Client: The target is the Phage-Barnase-EndoU-ColicinE5/D-RelE like nuclease 3 domain-containing protein from Chloroflexota: MEAKPRYYVNDLANLTEPHHVLLIGSICPEWVAGIADLTADNLELVLTQPRLQYIRSKADGRIRFLDLALQAVLDPDEVHRNRHPNNAIFYKRLGPRGYLKVVVWLQREKTDRQHSIGDFYPRDAVRVERARGAMLVWRKA

The starting minibinder is: MSMTSEEQIRFYEDQARQYAAQLRFLRRLLADAADGRLARAIREYIRAQRELHRLYVRLYREARRQ

Structure prediction before any mutation:
């Protein structure tokens, strides 16, 4: 079978075939400036169908945070790097004791213009706060 | 390459301990949730985590009995 080009769907219910993507929005370049230097034609953030399928397959129920994750990446409270140079970790505070962690895979090359959600789940605020010294690249004022 | 019985017992014990710790965190997170949608998501996540905790406790006990 030939690989199909990516096809944008307009809601989650239509994200059903391996080549489908859901456009979430645009990454603000300032949020990730410490990780990657994004240009105006390299801002799109998507959820791919294979990634949605992977997240749904997890027995731990992380899929329940999907809607919150889609909101979090458009309005994060802080962004960290990690050991993978193409990862941006978006954190949205859920309360005094926790954040929603959303892993975003950045595409640095011009030939692939879309960044994608990789994963998400709640994270203890103590762990997020301890990591700031080494990992923090942007934090909302 | 298969795990030995000792490696398997340790793996199940480690998983059970990780889920127990995660459940303690999630219960505290739930207690502070101000938003009903958030609280519902956390409760559903806790339910799934409890099932996994129970599974690994059972697997640990079964592996120890062999």
């Amino acid at each position: 079978m030939e690989a199909k080009p990516r096809y944008y769907v307009n809601d989650l219910a239509n994200l059903t075939e391996p080549h489908h993507v859901l456009l979430i929005g645009s990454i603000c370049p300032e949020w990730v400036a410490g990780i990657a230097d994004l240009t105006a034609d390299n801002l799109e953030l998507v959820l791919t169908q294979p990634r949605l399928q992977y997240i749904r397959s997890k027995a731990d129920g992380r899929i329940r945070f999907l809607d919150l994750a889609l909101q979090a990446v458009l309005d994060p409270d802080e962004v960290h790097r990690n050991r993978h140079p193409n990862n941006a970790i978006f954190y949205k505070r859920l309360g005094p004791r926790g954040y929603l962690k959303v892993v975003v895979w950045l595409q640095r090359e011009k030939t692939d213009r879309q960044h994608s959600i990789g994963d998400f789940y709640p994270r203890d605020a103590v762990r997020v706060e301890r990591a700031r010294g080494a990992m923090l690249v942007w934090r909302k004022a | 390459m298969s795990m030995t019985s000792e490696e398997q017992i340790r793996f199940y014990e480690d998983q059970a301990r990780q889920y127990a710790a995660q459940l303690r965190f999630l219960r505290r997170l739930l207690a502070d949730a101000a938003d009903g949608r958030l609280a519902r998501a956390i409760r559903e996540y806790i339910r799934a985590q409890r099932e996994l905790h129970r599974l690994y406790v059972r697997l640990y006990r079964e592996a120890r009995r062999q």

Consultant: All the structures and binding outcomes we discuss are computed predictions, not measurements.

Client: The first mutant has F25Y and R37K. Binder Phe25 lies against target Gly98, Pro122, Arg123 and Asp124, while binder Arg37 grazes target Leu68 and Gln71. Would you expect a looser hold?

Consultant: Yes, the predicted hold is far looser, so the starting design remains the running best. No reliable bound arrangement emerges, leaving no contacts to explain the loss or separate the edits.

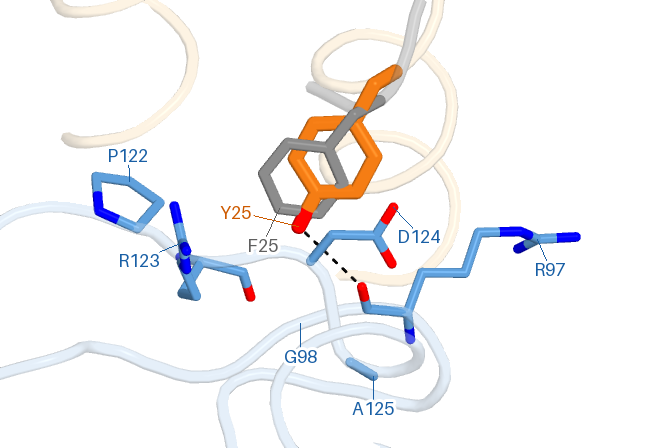
F25Y, with the old side chain gray, the new one orange, and target residues including Gly98, Pro122 and Asp124 blue. Here and below, any dashes link polar atoms that lie close in one sampled model; the text follows the consensus of the predictions, so the two can differ.

Client: In the binder's second helix, Ala41 touches target Arg64 and Phe65. Is A41I likely to gain or lose affinity?

Consultant: It is predicted to gain, and it becomes the running best. Ile41 meets the same partners, though binder Ile42 loses touch with target Phe65. The larger hydrophobic side chain probably covers that ring and the arginine's carbon stem better than alanine does.

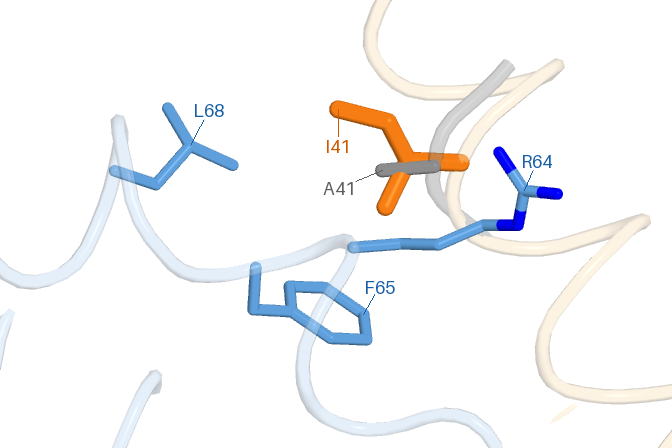
A41I beside target Arg64, Phe65 and Leu68.

Client: Binder Glu44 rests against target Arg64. Is the E44R mutant a better binder than the running best?

Consultant: No, it is modelled as poorer and is dropped. Arg44 still touches target Arg64, but now places positive charge beside positive charge, so repulsion is the likely cost.

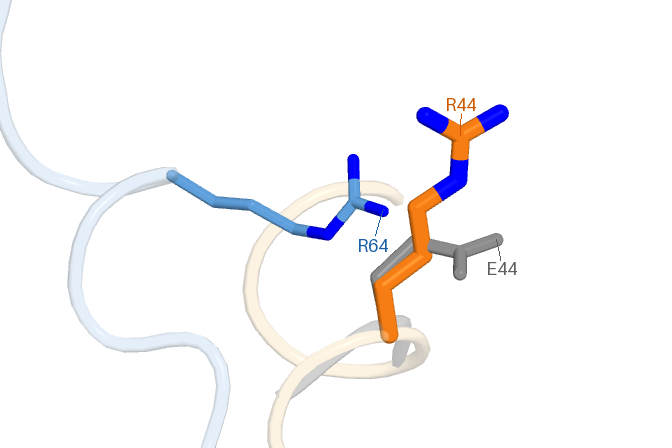
E44R next to target Arg64.

Client: F25D replaces the binder ring lying on target Gly98 and Pro122 through Asp124, and Q49R replaces a glutamine that brushes target Asp60. Should the pair loosen the hold?

Consultant: Yes, the computed hold weakens greatly, and neither edit is kept. The mutant has no dependable placement on the target. Trading a ring for an acid near target Asp124 could be costly, but Q49R may contribute.

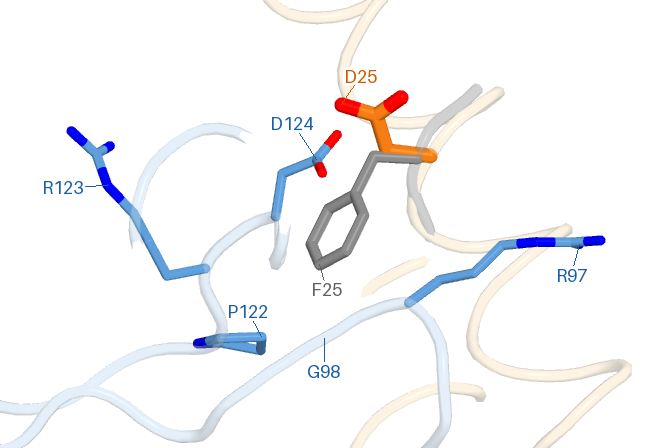
F25D laid onto the earlier design's pose, near target Pro122, Arg123 and Asp124.

Client: Binder Ala48 contacts target Asp60. Does A48V stand to gain or lose affinity?

Consultant: Likely neither: predicted affinity holds, and the running best keeps alanine. Val48 also contacts target Asp60, so its extra bulk apparently finds nothing useful to do.

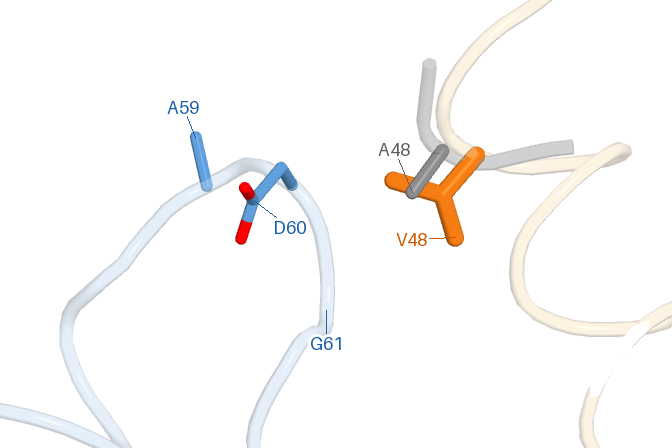
A48V beside target Ala59, Asp60 and Gly61.

Client: Binder Glu44 touches target Arg64, and binder Tyr45 spans target Asp60, Gly61, Arg62, Phe65 and Pro122. Does E44K with Y45E make a better binder?

Consultant: No, it is predicted to be much poorer and is set aside. No trustworthy complex results. Lysine may repel target Arg64, and glutamate gives up a broad aromatic surface, but their effects can't be separated.

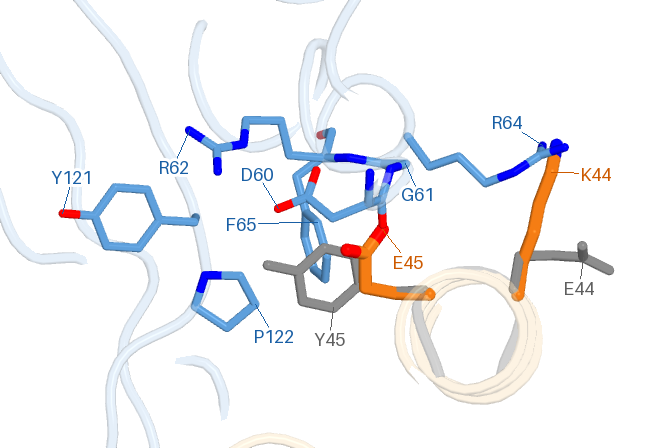
Y45E and E44K laid onto the earlier design's pose, near target Asp60, Arg64, Phe65 and Pro122.

Client: In the binder's first helix, Glu7 has no lasting target contact, and Leu26 touches target Pro122. Would E7Q with L26I loosen the hold?

Consultant: No, the modelled hold tightens, and both edits join A41I in the running best. Ile26 still meets target Pro122 and Gln7 has no steady partner, so the contacts don't explain the gain.

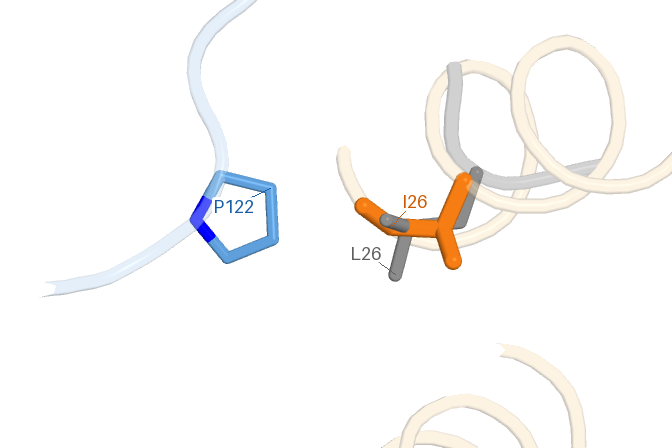
L26I against target Pro122.

Client: Binder Arg47 has no steady partner on the target, and binder Ala48 sits against target Asp60. How do you assess affinity with R47A and A48P?

Consultant: It is expected to stay about level, so neither is adopted. Pro48 keeps the contact with target Asp60, and binder Ile42 regains target Phe65. Proline usually strains a helix, yet this pair shows no net penalty.

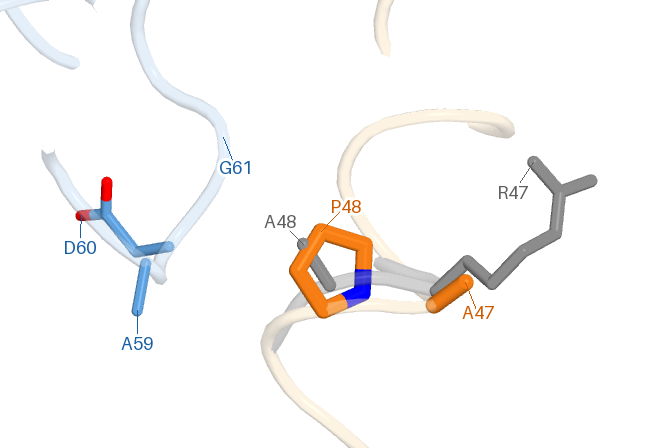
A48P and R47A, with target Ala59, Asp60 and Gly61.

Client: Q18H changes a binder residue without steady target contact, and A48D changes the alanine touching target Asp60. Does this mutant beat the running best?

Consultant: Yes, it is the better binder by prediction, and both edits carry forward. Asp48 lies against target Gly61 and forms a salt bridge with target Arg64. That charge pairing, unavailable to valine or proline, plausibly helps, although no mutant separates it from Q18H.

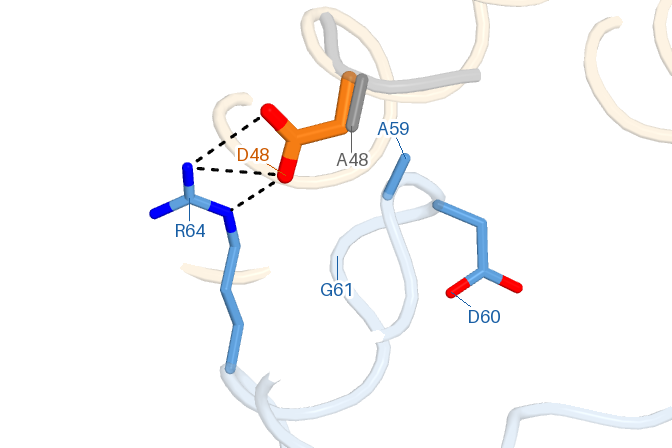
A48D among target Asp60, Gly61 and Arg64.

Client: Binder Glu44 now has a salt bridge to target Arg64, and binder Tyr45 covers target Asp60, Gly61, Phe65 and Pro122. Would you expect E44Q with Y45L to loosen the hold?

Consultant: Yes, the predicted hold loosens, and the running best stands. Gln44 touches target Arg64 with a hydrogen bond replacing the salt bridge, while Leu45 reaches only target Gly61 and Phe65. Binder Gln49 settles against target Asp60, but binder Leu29 leaves target Leu94. Lost charge pairing, reduced coverage or both could be responsible.

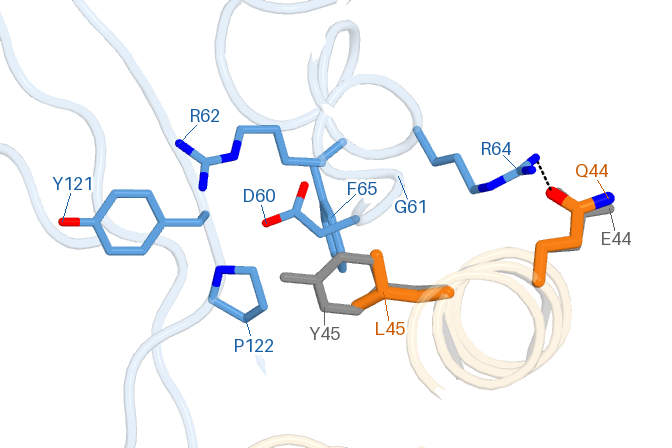
Y45L and E44Q near target Gly61, Arg64, Phe65 and Pro122.

Client: Binder Phe25 lies across target Pro122, Arg123 and Asp124. Is F25Q alone likely to gain or lose affinity?

Consultant: Computed affinity falls sharply, so phenylalanine stays. Gln25 touches only target Asp124, and binder Arg28 loses its salt bridge to that residue. This lone edit suggests that a flexible polar chain cannot replace the ring's packing against the target's proline.

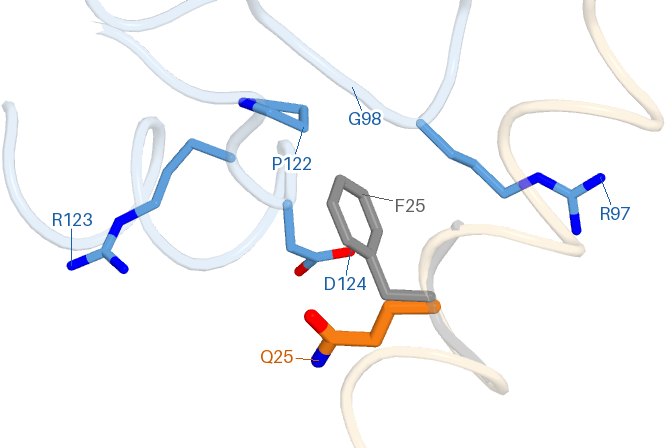
F25Q facing target Pro122, Arg123 and Asp124.

Client: F25P removes that same ring, and I41L changes the binder isoleucine on target Arg64 and Phe65. Is this a better binder?

Consultant: No, it is modelled as far poorer and is discarded. Pro25 retains only target Asp124, and Leu41 only target Arg64. Binder Arg28 and Arg37 lose their respective salt bridges to target Asp124 and Asp67, and binder Asp48 leaves target Gly61. Binder Asp32 does add packing against target Arg97 and a hydrogen bond to its backbone. The missing ring is a plausible cause, given F25Q, though helix strain or I41L may add to it.

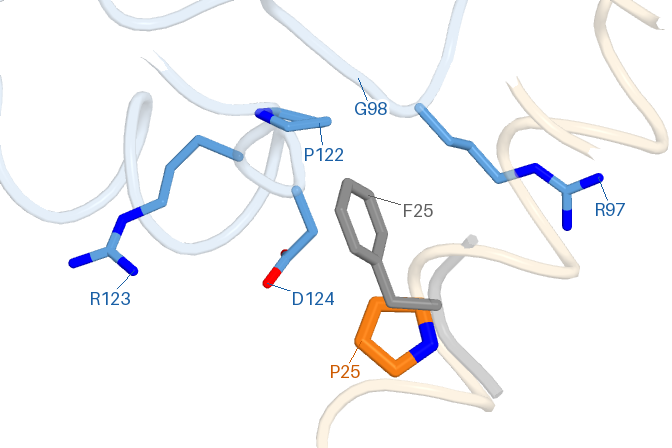
F25P near target Arg97, Pro122 and Asp124.

Client: Binder Asp32 touches target Pro96 and forms a salt bridge with target Arg97, while binder Gln49 hydrogen-bonds to the backbone of target Asp60. Would D32G with Q49N loosen the hold?

Consultant: No, the predicted hold is essentially unchanged, and the running best stays. Gly32 only skims target Gly95 and Pro96, Asn49 preserves the backbone bond, and binder Leu29 picks up target Pro122. The salt bridge seems dispensable, or its loss is offset.

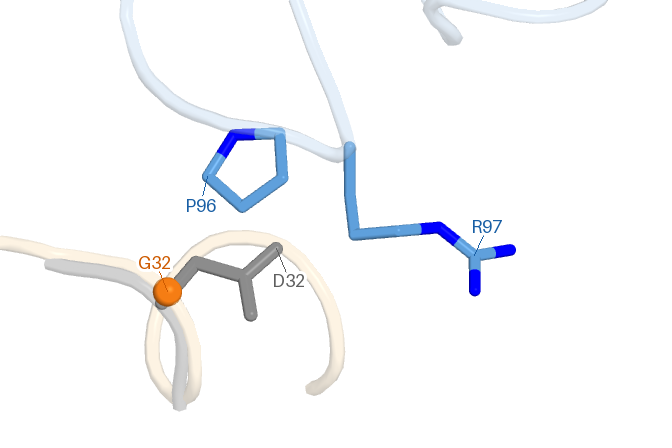
D32G beside target Pro96 and Arg97.

Client: Binder Phe25 covers target Pro122 through Asp124, and binder Ile41 meets target Arg64 and Phe65. Which way does affinity go with F25H and I41F?

Consultant: It is predicted to drop steeply, so neither is kept. No credible binding arrangement appears. Histidine may be too polar at 25, or phenylalanine too bulky at 41, but there are no contacts to decide.

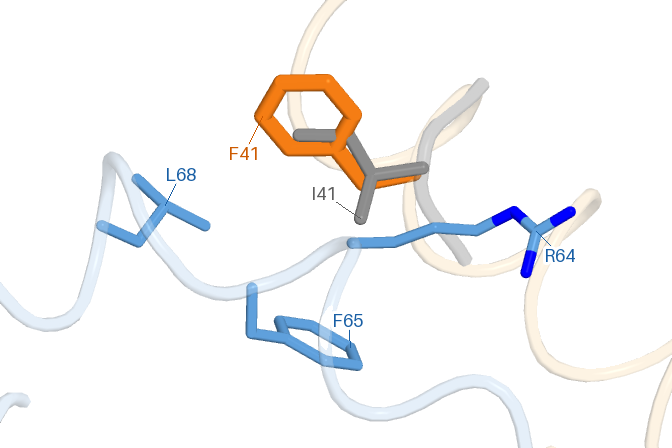
I41F near target Arg64, Phe65 and Leu68.

Client: F25L and Y45Q replace the binder rings that share target Pro122, with Tyr45 also covering target Asp60, Gly61 and Phe65. Does this improve on the running best?

Consultant: No, expected binding is much poorer, and both rings stay. The mutant's position on the target is uncertain. Lost aromatic packing would fit the earlier mutants, though neither edit can be blamed alone.

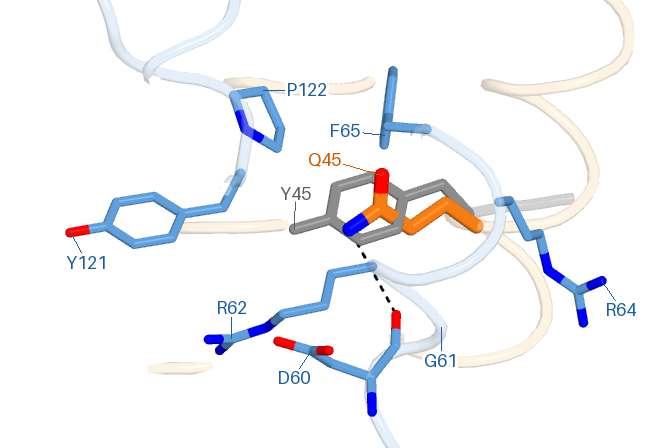
Y45Q near target Asp60, Gly61, Phe65 and Pro122.

Client: Binder Arg37 forms a salt bridge with target Asp67. Would you expect R37Y to loosen the hold?

Consultant: No, the modelled hold is about the same, and arginine is retained. Tyr37 leans on target Leu68 instead, while binder Leu29 loses target Leu94. The new packing may roughly repay what is lost.

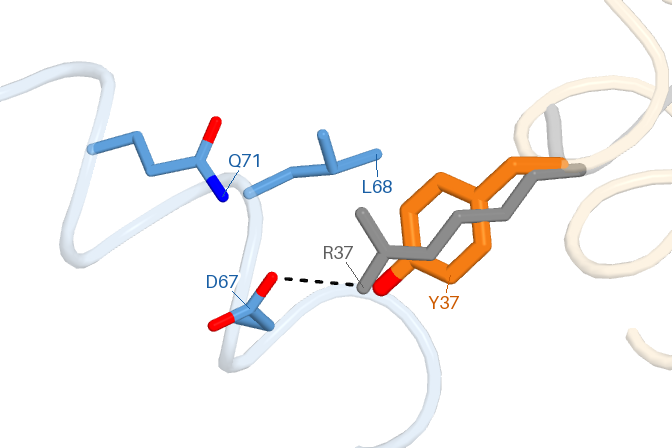
R37Y beside target Asp67, Leu68 and Gln71.

Client: Which design is best overall?

Consultant: The one carrying E7Q, Q18H, L26I, A41I and A48D, which is predicted to bind far better than the start, with a confidently modelled interface: MSMTSEQQIRFYEDQARHYAAQLRFIRRLLADAADGRLARIIREYIRDQRELHRLYVRLYREARRQ

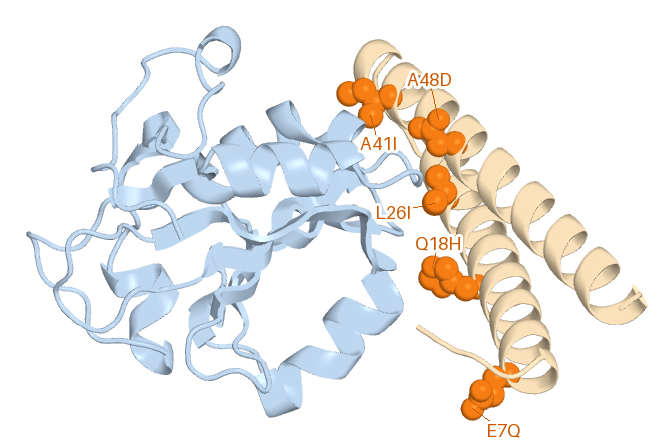
The whole final complex, with the target pale blue, the binder pale orange, and side chains that differ from the start as orange spheres.

Client: What does this target want from a binder?

Consultant: The predictions favor aromatic and hydrophobic side chains over target Pro122 and Phe65. The clearest cases are binder Phe25 against the proline and a branched isoleucine at 41 against target Phe65 and Arg64. Binder Tyr45 spans both patches and also looks important, though it is only changed alongside position 44. Binder Leu29 and Leu38 cover target Leu94 but are untested.

Around target Arg64, the predictions favor acids: binder Glu44 and probably Asp48. Binder positions 32, 37 and 49 tolerate some change. The things to avoid are positive charge at 44, giving up the ring at 45, and replacing Phe25, since every mutant that does so is predicted to bind far worse.